# Mutating a nanobody against a Streptomyces helix-turn-helix protein

An arginine projects from a helix of the target, a helix-turn-helix domain-containing protein from Streptomyces, with acidic residues and a small hydrophobic patch nearby. A nanobody (VHH) is modelled against this site.

Target sequence: MLRDDPEIIKKRRELGERIGDLRAAAHHTQDSLCNATGISRSQLQRIEAGEADIRYSELLAIASAVNAEVSALGIIWPPTAR

Starting nanobody: QVQLQESGGGLVQAGGSLRLSCAASGSIFSIILTDWDRQAPGKQRELVATISSSGGTNYADSVKGRFTISRDNAKNTVYLQMNSLKPEDTAVYYCNAAIKLRGEPIRLYWGQGTQVTVSS

Nothing here is measured: structures and binding effects alike are computed predictions. Numbering runs sequentially along each chain, without an antibody scheme. Each design mutates the parent sequence, meaning the best nanobody so far.

## Pro105Ala

Pro105 in CDR3 rests against the target's Asn67 and Ala68. Is Pro105Ala predicted to bind more tightly than the parent sequence?

No, predicted binding is weaker, and proline stays. No reliable pose emerges, but the rigid ring may help shape CDR3 against the target loop.

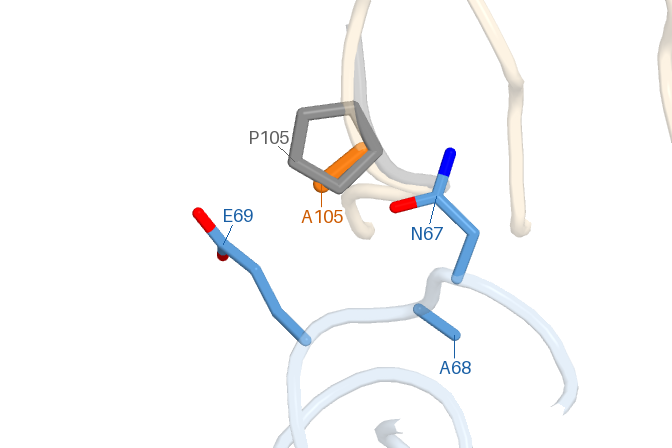
Pro105Ala overlaid on the parent pose, with the old side chain gray, the new one orange and target Asn67, Ala68 and Glu69 blue. Each close-up shows one of several predicted models, with close polar atoms joined by dashes; a bond that most other predictions lack is treated as absent in the text.

## Ala98Leu

Ala98 in CDR3 grazes target Arg18 and Ala72. Does Ala98Leu enhance modelled binding?

No, it greatly reduces it and is dropped. The nanobody's placement becomes uncertain; leucine may need more room than this position offers.

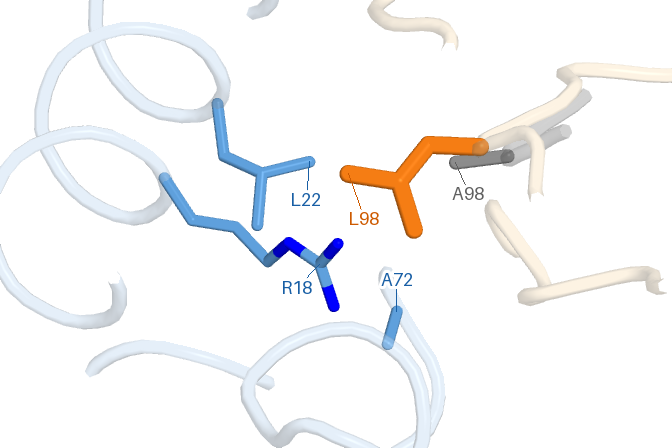
Ala98Leu beside target Arg18, Leu22 and Ala72.

## Ile106Tyr

Ile106 in CDR3 lies against target Leu22 and Ala68, while its backbone hydrogen-bonds to those of Asn67 and Glu69. True or false: Ile106Tyr weakens predicted binding?

True, and severely, so isoleucine stays. No dependable complex forms in the model. A bulky phenol could pry the paired backbones apart.

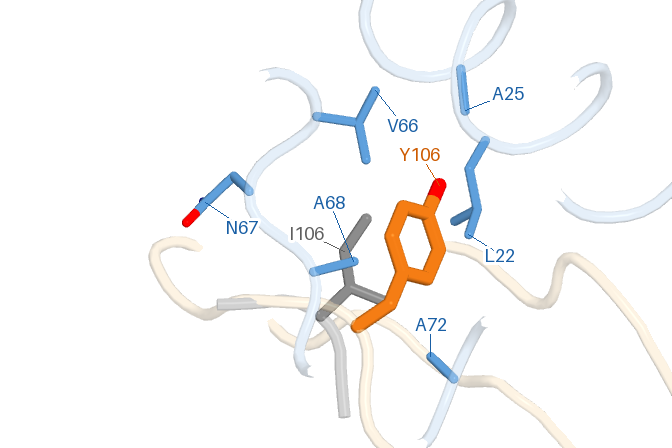
Ile106Tyr among target Leu22, Val66, Asn67 and Ala68.

## Asp35Asn

Asp35 in CDR1 forms a salt bridge with target Arg18. What is the net effect of Asp35Asn?

A net loss in predicted binding, leaving the parent sequence unchanged. The new contacts are uncertain, but asparagine is about the same size, which suggests that the negative charge matters.

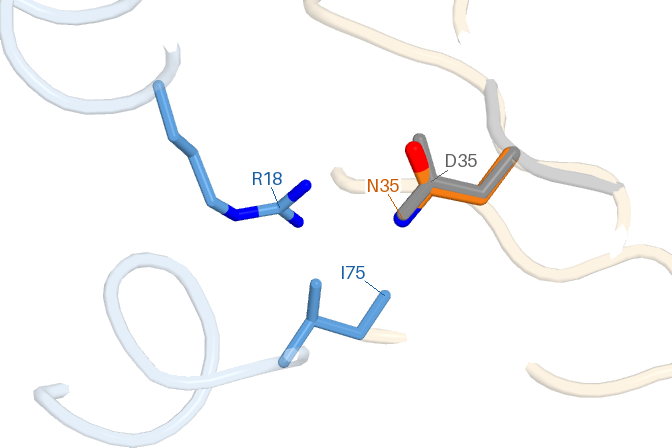
Asp35Asn overlaid on the parent pose near target Arg18 and Ile75.

## Leu33Val + Ile106Phe

Leu33 in CDR1 nestles among target Arg18, Asp21 and Leu22, and Ile106 meets that same leucine. Is Leu33Val + Ile106Phe expected to bind more tightly?

No, it is predicted to bind far more weakly, has no settled pose and is discarded. Valine may fall short of the helix, or phenylalanine may crowd it; the effects cannot be separated.

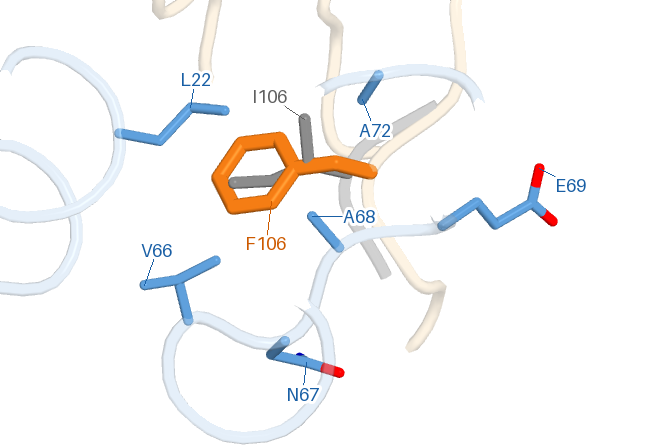
Ile106Phe overlaid on the parent pose near target Leu22, Asn67, Ala68 and Glu69.

## Leu33Arg + Arg107Asn

Leu33 contacts the target helix around Arg18, while Arg107 in CDR3 makes a salt bridge with target Glu69. Does Leu33Arg + Arg107Asn enhance binding?

No, computed binding drops sharply, and neither mutation is kept. With no trustworthy structure, repulsion from Arg18 and loss of the Glu69 charge pair are both plausible causes.

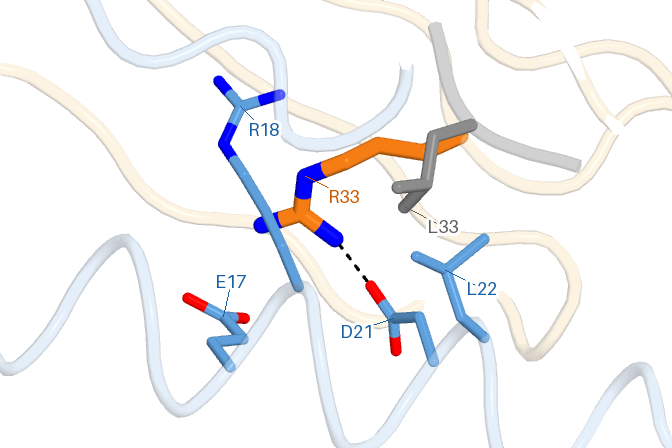
Leu33Arg beside target Glu17, Arg18, Asp21 and Leu22.

## Ile32Leu

Ile32 in CDR1 leans on target Leu22 and Ala25. True or false: Ile32Leu makes a weaker binder?

False, it is predicted to bind more strongly and becomes the parent sequence. Leu32 keeps those contacts and reaches target Ala26, although the nanobody's Ile106 loses its packing with Leu22. Branching farther from the backbone may suit this nonpolar stretch of helix.

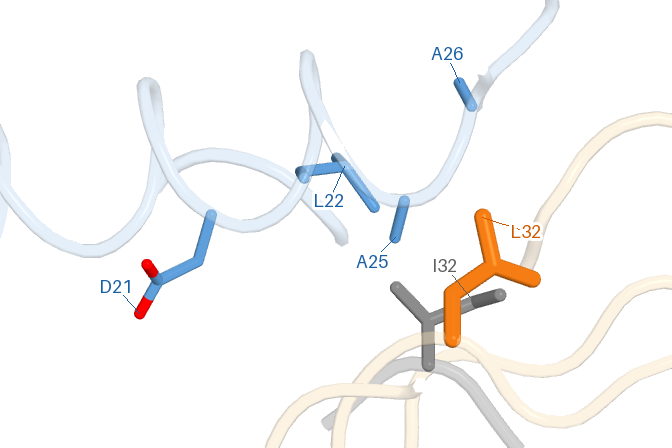
Ile32Leu beside target Leu22, Ala25 and Ala26.

## Asp35Glu + Ser53Trp

Asp35 pairs with target Arg18, and Ser53 in CDR2 just brushes target Ala25. What is the net effect of Asp35Glu + Ser53Trp?

A large predicted loss, so both are dropped. The pose is unresolved. Glutamate may carry the charge too far out, or tryptophan may not fit.

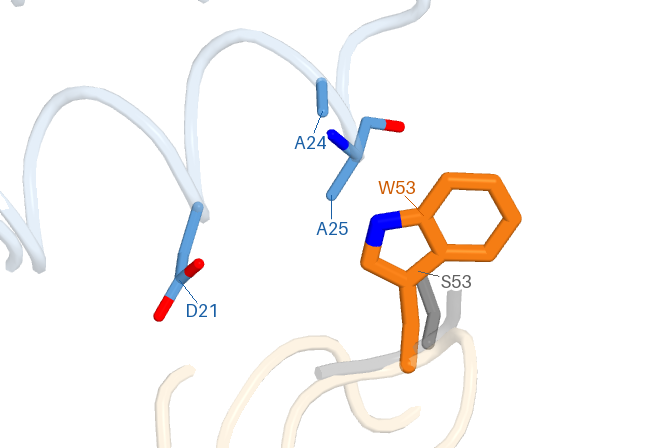
Ser53Trp beside target Asp21, Ala24 and Ala25.

## Asn58Val

Asn58 in CDR2 lies against target Glu17 and hydrogen-bonds to it. Does Asn58Val bind more tightly in the model?

No, predicted binding is weaker, and asparagine stays. The nanobody adopts another pose, where Val58 has no consistent partner. Valine's side chain cannot donate a hydrogen bond, which probably removes an anchor.

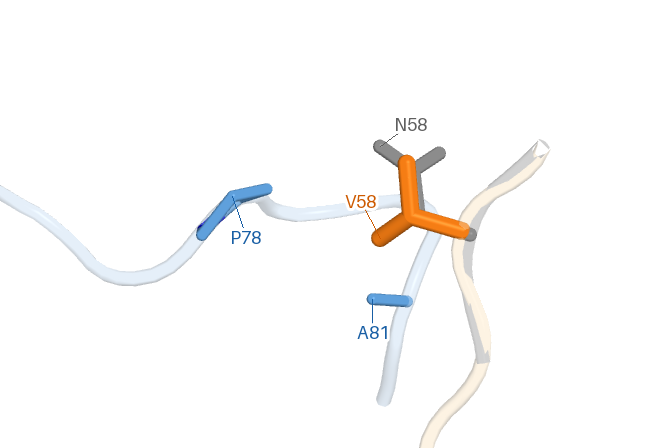
Asn58Val near target Pro78 and Ala81, with the parent overlaid on the new pose.

## Asp35Trp

Asp35 offers a compact carboxylate to target Arg18. Does Asp35Trp enhance binding?

No, it greatly reduces predicted binding and is rejected. No clear arrangement emerges. The loss exceeds that with asparagine, suggesting that bulk adds to the cost of removing the charge.

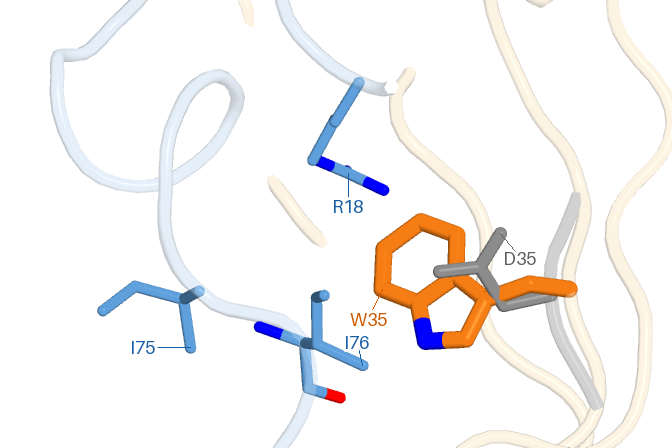
Asp35Trp overlaid on the parent pose near target Arg18, Ile75 and Ile76.

## Ser53Thr + Ile106Leu

Ser53 skims target Ala25, while Ile106 touches target Ala68 and bonds to the backbone on either side. True or false: Ser53Thr + Ile106Leu weakens binding?

True, predicted binding is much weaker, and the parent sequence stands. The complex cannot be placed reliably. Both mutations are conservative, so shape probably matters at one position or both.

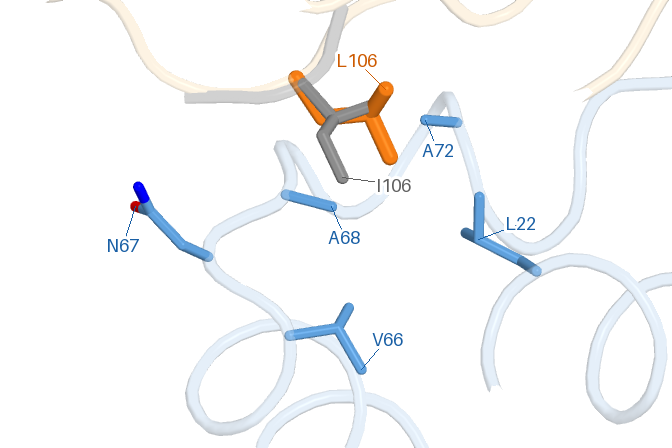
Ile106Leu overlaid on the parent pose near target Leu22, Val66 and Ala68.

## Leu32Ile + Asn58Tyr

Leu32 covers target Leu22, Ala25 and Ala26, and Asn58 bonds to target Glu17. What is the net effect of Leu32Ile + Asn58Tyr?

A net loss in modelled binding, so neither carries forward. In an altered pose, Ile32 grazes target Leu60 and Tyr58 rests on target Ala81. Undoing the earlier gain and losing the Glu17 bond may both contribute.

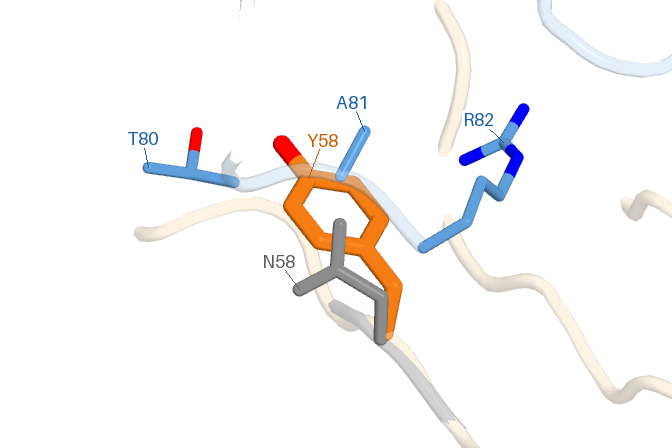
Asn58Tyr near target Thr80, Ala81 and Arg82, with the parent overlaid on the new pose.

## Leu33Lys + Asp35Gly

Leu33 and Asp35 both engage target Arg18, by packing and by charge. Is Leu33Lys + Asp35Gly predicted to bind more tightly?

No, computed binding is far weaker, and the design is set aside. Its contacts are unclear, but adding a positive charge while removing a negative one probably disfavors Arg18.

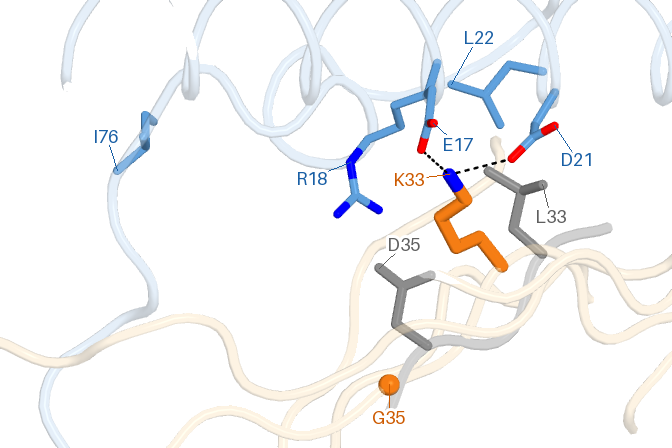
Leu33Lys + Asp35Gly beside target Arg18, Asp21 and Leu22.

## Leu101Arg + Leu108Gly

In CDR3, Leu101 has no persistent target contact, and Leu108 lightly touches target Arg18, Ser71 and Ala72. Does Leu101Arg + Leu108Gly enhance binding?

Yes, it enhances predicted binding and becomes the parent sequence. Gly108 makes a backbone hydrogen bond to target Ser71, while Arg101 finds no regular partner. The nanobody's Asn96 gains a hydrogen bond to target Arg18, and its Ala98 and Pro105 settle against target Ala72 and Glu69, respectively. Leu32 loses target Leu22 and Ala26. Glycine may let CDR3 sit closer, though neither mutation is tested alone.

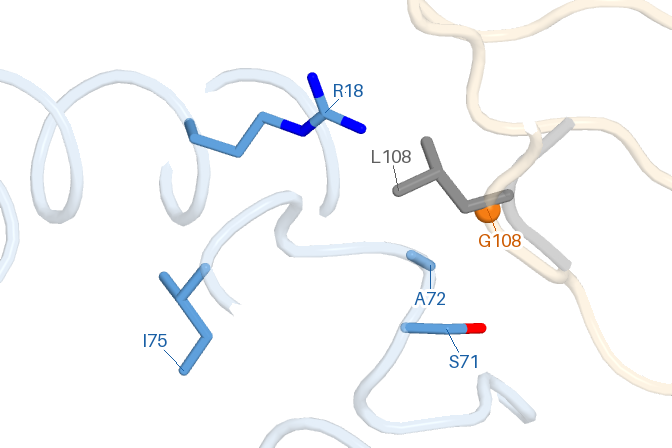
Leu108Gly beside target Arg18, Ser71 and Ala72.

## Arg107Glu + Gly108Phe

Arg107 pairs with target Glu69, and Gly108 bonds to target Ser71. True or false: Arg107Glu + Gly108Phe makes a weaker binder?

True, it is predicted to be much weaker and is dropped. No credible pose results. Glutamate may repel Glu69, and phenylalanine may push CDR3 away.

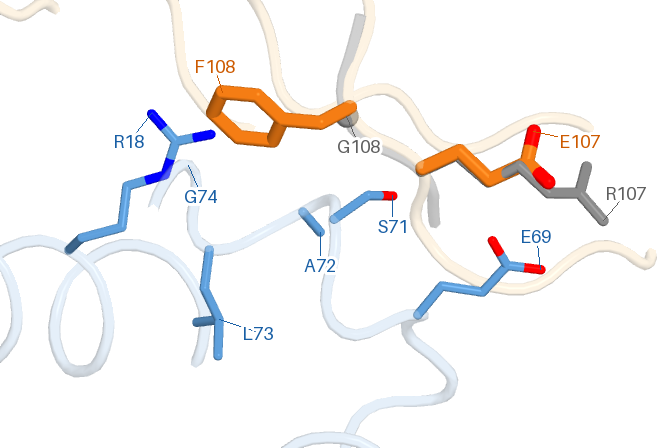
Arg107Glu + Gly108Phe overlaid on the parent pose near target Glu69, Ser71 and Ala72.

## Glu104Gly

Glu104 in CDR3 makes only glancing contact with target Asn67. What is the net effect of Glu104Gly?

A net gain in predicted binding, and it is kept. Gly104 still only brushes Asn67. Elsewhere, Arg101 gains a salt bridge with target Glu69 and framework Tyr94 meets target Trp77, while Ile106 loses contact with target Ala72. The benefit seems indirect: removing a negative charge or loosening the loop may free Arg101 to reach Glu69.

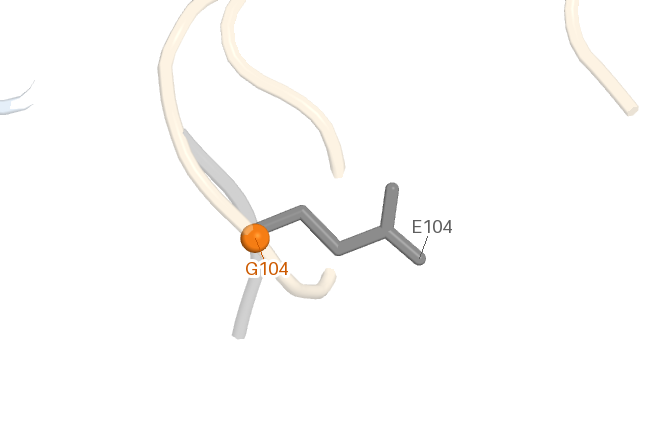
Glu104Gly, with no target residue near enough to be drawn.

## What this target wants

The best design carries Ile32Leu + Leu101Arg + Glu104Gly + Leu108Gly. It is predicted to bind far better than the starting nanobody, with a confidently modelled interface.

Final nanobody: QVQLQESGGGLVQAGGSLRLSCAASGSIFSILLTDWDRQAPGKQRELVATISSSGGTNYADSVKGRFTISRDNAKNTVYLQMNSLKPEDTAVYYCNAAIKRRGGPIRGYWGQGTQVTVSS

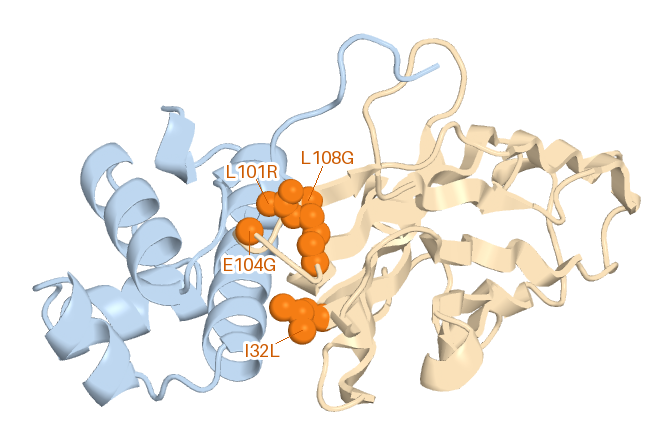
The final complex, with the target pale blue, the nanobody pale orange and the mutated side chains as orange spheres.

Along the target helix, the predictions favor a short acid at nanobody position 35 facing Arg18, leucines at 32 and 33, and a hydrogen-bonding asparagine at 58 facing Glu17.

Along the target loop, they favor Pro105, isoleucine at 106 with its backbone paired, and arginines at 101 and 107 around target Glu69. Glycine suits 104 and, at least alongside Arg101, 108. Framework Arg45, Tyr94 and Trp110 gather around target Trp77, though no mutation probes them.

The predictions disfavor neutralizing position 35 and adding bulk at 98 or 106. Positive charge at 33, loss of it at 107, and larger residues at 53 or 108 also look unfavorable, but that evidence comes only from combined mutations.